User: What is the target, and where does the binder sit on it?

Advisor: It is the heme-degrading monooxygenase HmoA from Microbacteriaceae. The site is mostly helical, with some strand and loop residues, and mixes nonpolar side chains with charged ones.

User: Here is the target sequence: MPLEIAFIPVNGAHADRFAQAATVALTDIFPQAPGFIRGECRRGVERPDTFVLLLEWERLEDHTEGFVKSELFIRWVELTDGLIAGAPVVEHWESTSGRGSAEKALA

The starting design is an 86-residue minibinder: NEEEEEEAGENGITLEQLLWLVIMFIRKVKREIRALEAAGDGDSPDIVELKAKFAFGKKLLKILMEHDFSPSELQAILRILMELAQ

Co-folded model of the target and the binder:
Amino acid sequence: MPLEIAFIPVNGAHADRFAQAATVALTDIFPQAPGFIRGECRRGVERPDTFVLLLEWERLEDHTEGFVKSELFIRWVELTDGLIAGAPVVEHWESTSGRGSAEKALA
Amino acid sequence: NEEEEEEAGENGITLEQLLWLVIMFIRKVKREIRALEAAGDGDSPDIVELKAKFAFGKKLLKILMEHDFSPSELQAILRILMELAQ
Repeated sequence: MPLEIAFIPVNGAHADRFAQAATVALTDIFPQAPGFIRGECRRGVERPDTFVLLLEWERLEDHTEGFVKSELFIRWVELTDGLIAGAPVVEHWESTSGRGSAEKALA
Repeated sequence: NEEEEEEAGENGITLEQLLWLVIMFIRKVKREIRALEAAGDGDSPDIVELKAKFAFGKKLLKILMEHDFSPSELQAILRILMELAQ
């Protein structure tokens, strides 16, 4: 289950509107895509003109072929029109280990 | 982290990035057509050229969505798009 990390350049004047568009996409667009698991969007603290979209997919191809070649992708791009400073840079990351949490030890 | 992977950075544009640019190009051209139509210039030579650009963009979008392309082919398509967008 790969994690997609999309680095999205956003002009500072459009940050609030972009965050709103990302919320619409996370609620109304990405969940309809076959293989989508979950996602969130965050704004850079050190680089506030960069947002990251963190999307989990069942398979790499569900994003890179399925979603990208779908009408859902067109709707997503349309939401960003006029708000982003360029095309996102997208990477995919595989898990290399188990998960950790702050959950207490079993007692 | 920065890896010393050969040629990974030479791919240039990905399919997703190219589709993004094509969609934005189509939308920009459509806005320009609508502006000329609203101004009463619906039959001007300028709008004819813009309509041709719009049709080309739509065809390109369909082709990119329906077929597979190598990284070098995607880069060549990007150059064509950038020339057309000038």

How are its mutants judged?

Advisor: Each is made from the best design so far, the incumbent, and compared with it. All structures and outcomes are computed predictions, with no assay behind them.

User: Briefly describe the binding consequence of Ile23Glu with Arg31Lys in the binder.

Advisor: A steep predicted decline. Ile23 rests on the target's Phe73, Ile74 and Val77, and glutamate loses Phe73. Lys31 keeps the salt bridge to target Asp81, so the likelier cause is a charge placed against a nonpolar patch.

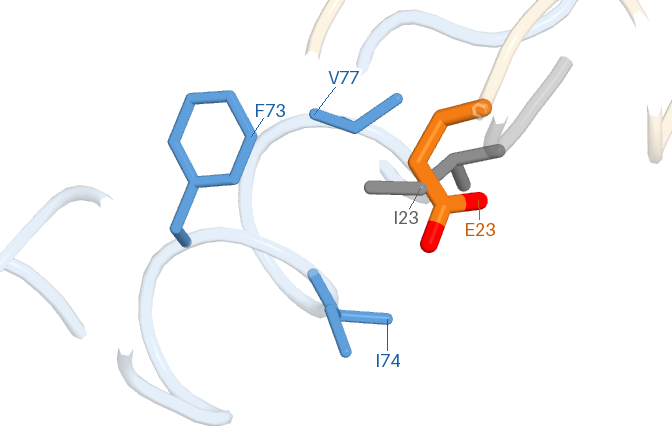
Ile23Glu beside target Phe73, Ile74 and Val77, with the old side chain gray, the new one orange and target residues blue. Throughout, dashed lines are the polar contacts of just the one model drawn; only those that persist from model to model count as bonds in the text.

User: Would Gln17Met with Leu19Glu be preferred over the incumbent?

Advisor: No, the incumbent is predicted to bind better. Met17 settles against target Ala87, but position 19 loses target Val68, keeping only Phe73. A carboxylate probably suits that hydrophobic pair less than leucine does.

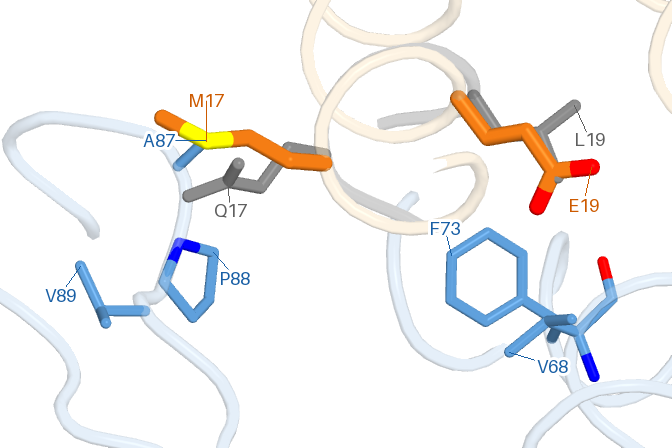
Leu19Glu and Gln17Met with target Val68, Phe73, Ala87 and Pro88.

User: How would you describe the impact of Glu16Trp with Met65Asp?

Advisor: Strongly negative, by the prediction. In the incumbent, Glu16 hydrogen-bonds to target His63, and Met65 lies against target Lys69, Ser70 and Ile74. The mutant cannot be placed reliably on the target, so no new contacts explain the drop.

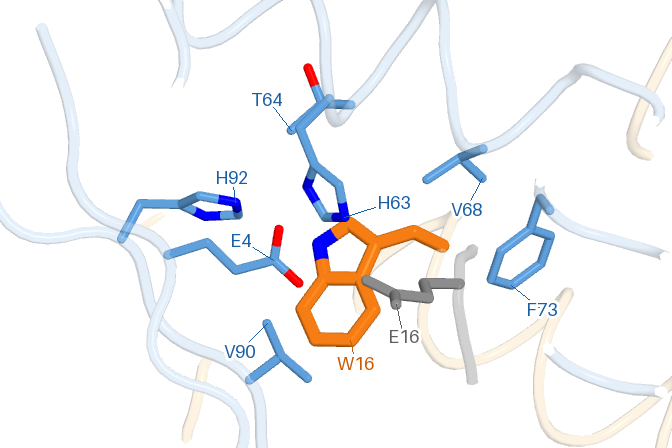
Glu16Trp with target Glu4, His63, Val68 and Phe73.

User: Does the Leu15Asn, Leu19Val, Asp68Pro mutant lose or gain affinity?

Advisor: It loses much of its predicted affinity. Positions 15 and 19 both let go of target Val68. Target Lys69 also loses its salt bridge to binder Asp68 and its hydrogen bond to the backbone of binder His67. Any of these losses could contribute.

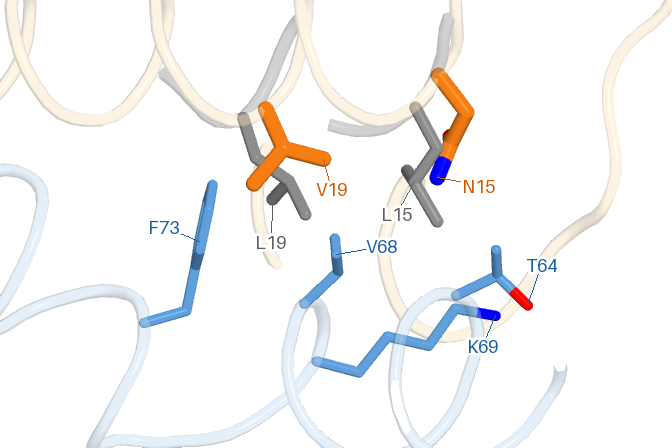
Leu19Val and Leu15Asn with target Thr64, Val68, Lys69 and Phe73.

User: Sum up the consequence of Gln17Leu, Trp20Arg and Leu61Val.

Advisor: A predicted decline. Trp20 spreads across target Phe73, Trp76, Val77, Thr80, Ile84, Ala87 and Pro88, whereas arginine keeps only Val77. Positions 17 and 61 merely graze the target before and after, which points toward the lost nonpolar cover at 20.

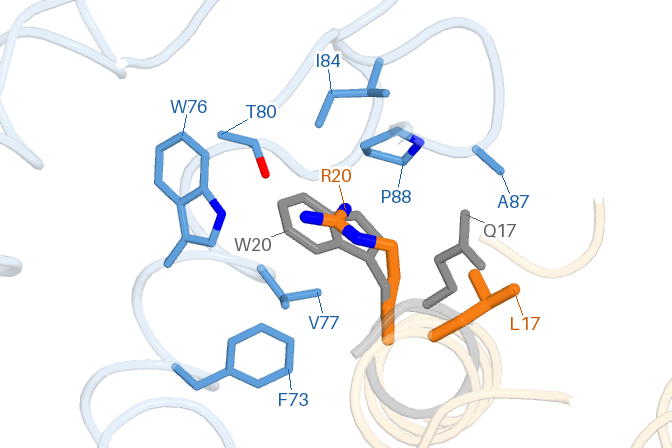
Trp20Arg and Gln17Leu with target Phe73, Val77, Ile84 and Pro88.

User: Would Leu15Ile with Arg27Gln be preferred for engaging the target?

Advisor: No, the incumbent is expected to bind better. Gln27 still touches target Glu78 and Asp81 but lacks arginine's salt bridges to them, and Ile15 loses target Val68. Either change could be responsible.

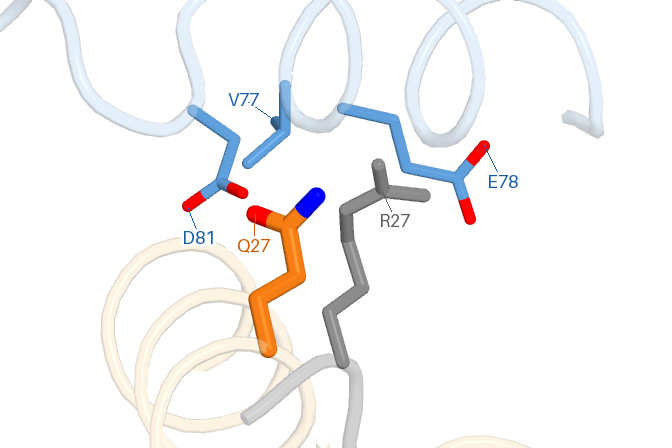
Arg27Gln with target Val77, Glu78 and Asp81.

User: What is the impact of Leu15Trp, Arg27Lys and Leu61Phe?

Advisor: Very negative, as modelled. Lys27 keeps the positive charge but neither salt bridge. Trp15 retains leucine's partners and Phe61 reaches target Ile74, yet binder Leu19, Ile23 and Met65 lose target Val68, Ile74 and Ser70, respectively. The added bulk may disturb neighboring packing.

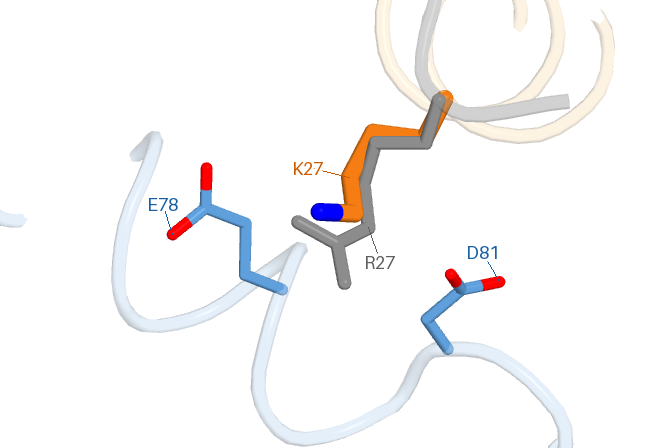
Arg27Lys with target Glu78 and Asp81.

User: Does Glu16Tyr with Leu19Met lose or gain affinity?

Advisor: It gains predicted affinity and becomes the incumbent. Tyr16 removes a negative charge near target Glu4, trades the hydrogen bond to target His63 for one to Trp76, and adds packing against His63, Pro88 and Val90. Met19 keeps leucine's partners, target Val68 and Phe73. The contacts change more at 16, but the credit cannot be divided.

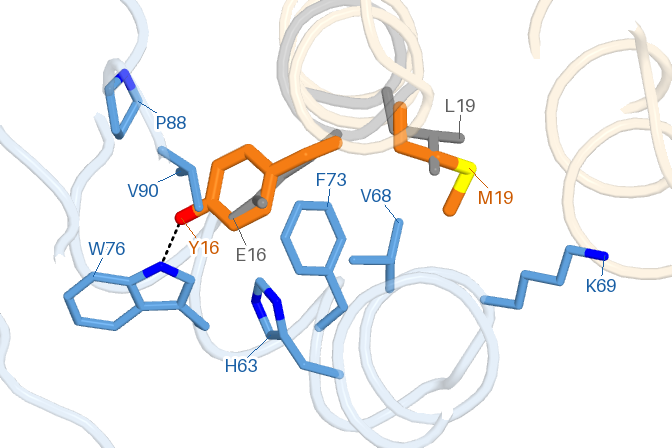
Glu16Tyr and Leu19Met with target His63, Val68, Phe73, Trp76 and Val90.

User: In brief, what follows from Met24Tyr, Arg31Lys and Met65Glu?

Advisor: A decline in computed binding. Met24 sits against target Val77 and Asp81, while tyrosine only brushes Val77. Glu65 likewise gives up most of methionine's contact. Lys31 keeps its salt bridge, so looser packing seems the likelier cause, despite new contacts from binder Gln17 and Trp20.

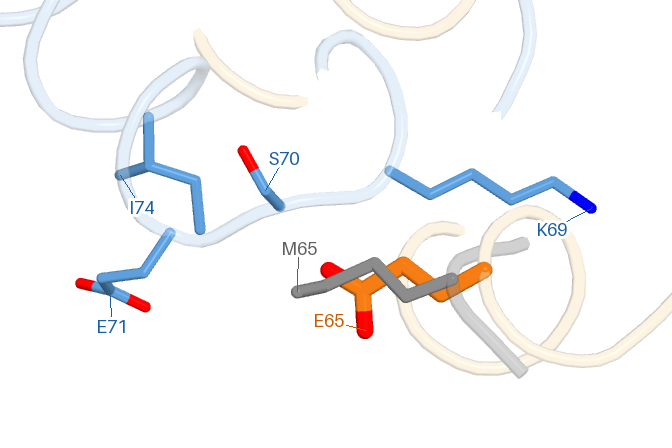
Met65Glu with target Lys69, Ser70, Glu71 and Ile74.

User: Would the Leu15Asn, Arg27His, Arg31Tyr mutant be preferred?

Advisor: No, the incumbent is predicted to bind far better. Asn15 and Tyr31 make no lasting contact, and His27 offers a hydrogen bond to target Asp81 in place of arginine's salt bridges. Binder Lys30 now pairs with Asp81, apparently too little compensation when binder Ile23 and Met24 also lose packing.

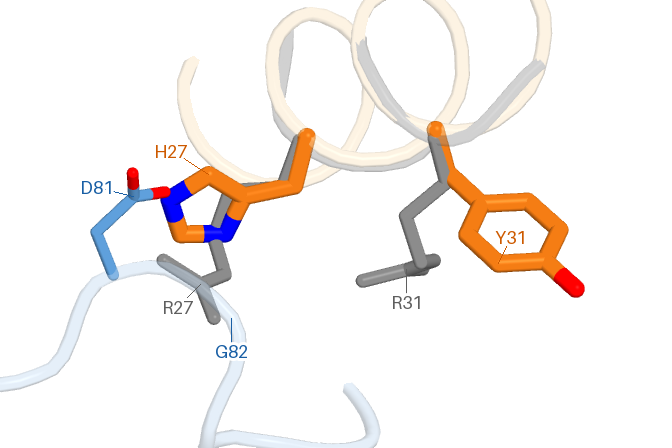
Arg27His and Arg31Tyr with target Asp81 and Gly82, the old binder laid onto the new pose.

User: How would you describe the impact of Trp20Pro with Arg27Trp?

Advisor: The predicted impact is sharply negative. Pro20 touches only target Phe73, and proline may also distort the binder's first helix. Trp27 reaches target Ile74 and Val77 but cannot form salt bridges with Glu78 and Asp81.

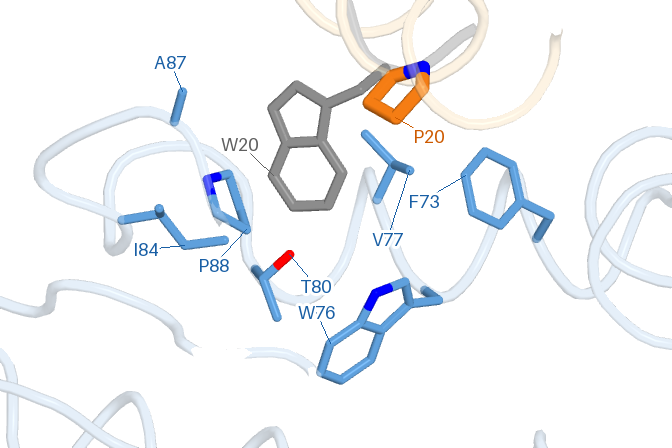
Trp20Pro with target Phe73, Val77, Ile84 and Pro88.

User: Is affinity lost or gained with Trp20Phe, Arg27Val and Glu37Lys?

Advisor: Neither, according to the prediction. Phe20 keeps tryptophan's partners except target Thr80, and position 37 stays off the interface. Val27 loses the salt bridges, and the contacts do not explain why there is no net cost.

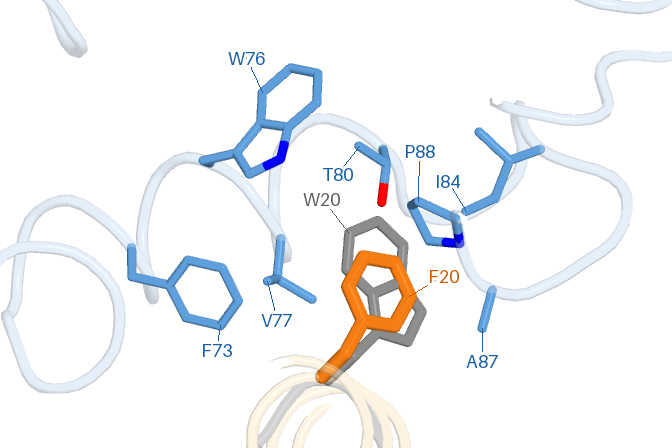
Trp20Phe with target Val77, Thr80, Ile84, Ala87 and Pro88.

User: Give a short verdict on Trp20Tyr, Ile23Phe and Arg27Lys.

Advisor: A large predicted decline. Tyr20 keeps most of its packing and hydrogen-bonds to target Thr80. However, Phe23 leaves target Phe73 and Ile74, Lys27 hardly reaches target Asp81, and binder Met24 loses its packing. The ring at 23 may fit poorly where isoleucine sits.

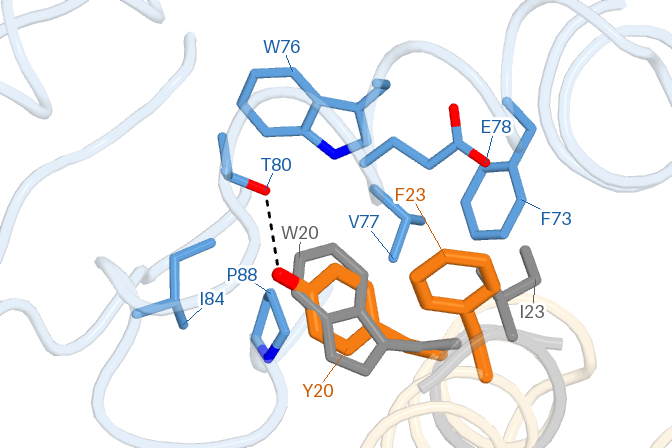
Trp20Tyr and Ile23Phe with target Phe73, Val77, Glu78 and Thr80.

User: Would Trp20Met with Arg31Lys be preferred over the incumbent?

Advisor: No; neither is predicted to bind better. Met20 covers only target Phe73 and Pro88, Lys31 loses the salt bridge, and binder Met24 loses its packing. A new hydrogen bond from binder Gln17 to the backbone of target Pro88 may offset some of this.

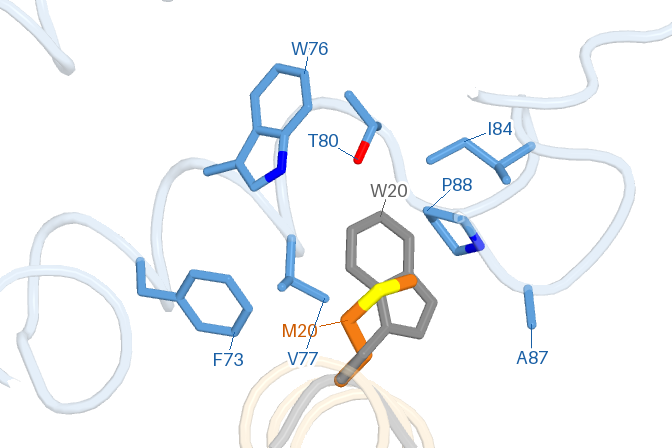
Trp20Met with target Phe73, Val77, Ile84 and Pro88.

User: What is the impact of Tyr16Glu, Trp20Met and Met24Leu?

Advisor: Positive, by the prediction, so this mutant becomes the incumbent. Glu16 returns, with its hydrogen bond to target His63 and its unfavorable closeness to Glu4. Met20 lies on target Val77, Ile84 and Pro88, and Leu24 keeps methionine's partners, target Val77 and Asp81. These contacts do not readily explain the gain, though Met20 and Leu24, a helical turn apart, may fit well together.

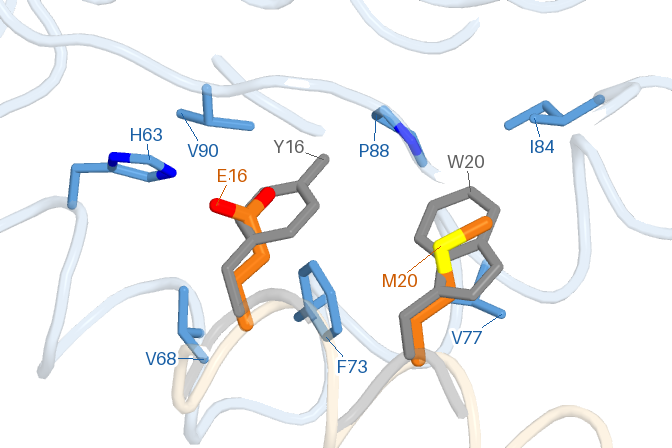
Tyr16Glu and Trp20Met with target His63, Val68, Val77, Ile84 and Pro88.

User: Does Leu64Tyr with Met65Trp lose or gain affinity?

Advisor: It is predicted to lose a great deal. Position 64 still only skims target Lys69, while Trp65 keeps methionine's partners and adds target Glu71. The contacts leave the loss unexplained, although adjacent bulky rings might be hard to accommodate.

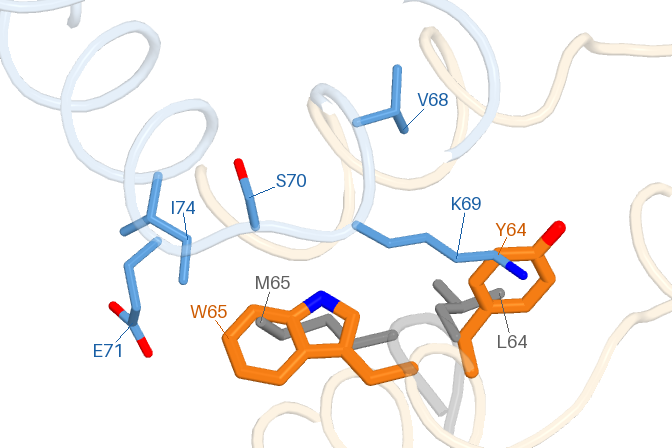
Met65Trp and Leu64Tyr with target Lys69, Ser70, Glu71 and Ile74.

User: What is the predicted binding consequence of Arg31His with Met65Gln?

Advisor: None. His31 drops the salt bridge to target Asp81. Gln65 loses target Ser70 and Ile74 but hydrogen-bonds to Glu71 and the backbone of Lys69, so polar contacts may be standing in for packing.

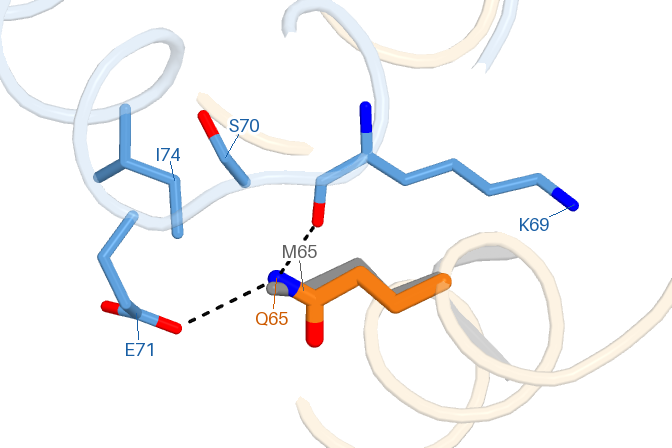
Met65Gln with target Lys69, Ser70, Glu71 and Ile74.

User: Would Met20Phe with Arg27Val be preferred?

Advisor: No, the incumbent has better modelled binding. Phe20 touches the same residues as methionine, while Val27 loses target Glu78 and the salt bridge to Asp81. That loss may matter, but Phe20 and Val27 also appear in a mutant that ties with an earlier incumbent, so the background or the removal of Met20 could count too.

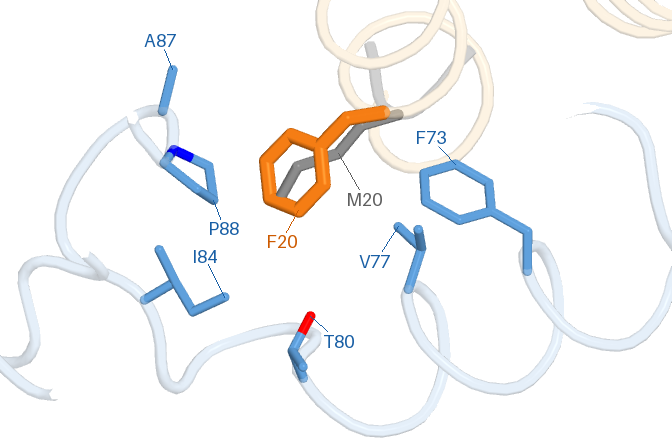
Met20Phe with target Val77, Ile84 and Pro88.

User: Which design is best overall?

Advisor: The incumbent, which differs from the start by Leu19Met, Trp20Met and Met24Leu and is predicted to bind better than it. Its sequence is: NEEEEEEAGENGITLEQLMMLVILFIRKVKREIRALEAAGDGDSPDIVELKAKFAFGKKLLKILMEHDFSPSELQAILRILMELAQ

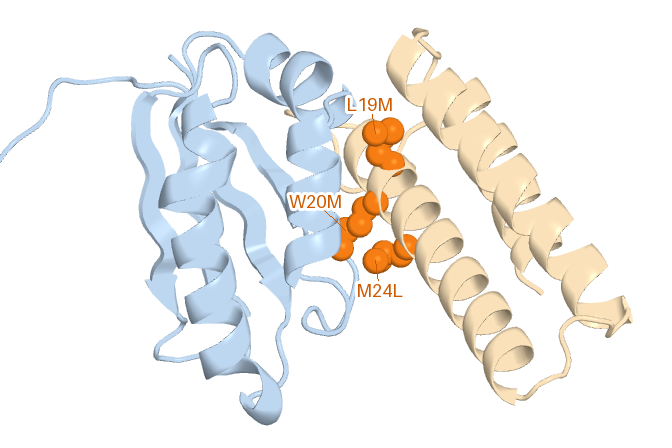
The final complex, with the target pale blue, the binder pale orange and side chains that differ from the start as orange spheres.

User: What does this target want from a binder?

Advisor: The predictions favor a helix with a nonpolar face of medium-sized side chains. Leu15 and Met19 cover target Val68, Ile23 meets target Phe73, Ile74 and Val77, and Met20 and Leu24 share target Val77. Tryptophan or phenylalanine can also serve at 20, and both glutamate and tyrosine at 16 appear in improved designs.

Around that face, the predictions generally favor Arg27 opposite target Glu78 and Asp81, while the salt bridge from binder Arg31 looks dispensable. Near target Lys69, methionine or glutamine suits binder position 65, and the best design retains the polar contacts from its His67 and Asp68.

They argue against charges at binder positions 19, 20 and 23, asparagine at 15, proline at 20, phenylalanine at 23, and acids or tryptophan at 65. Every mutant combines substitutions, so each of these preferences remains an inference.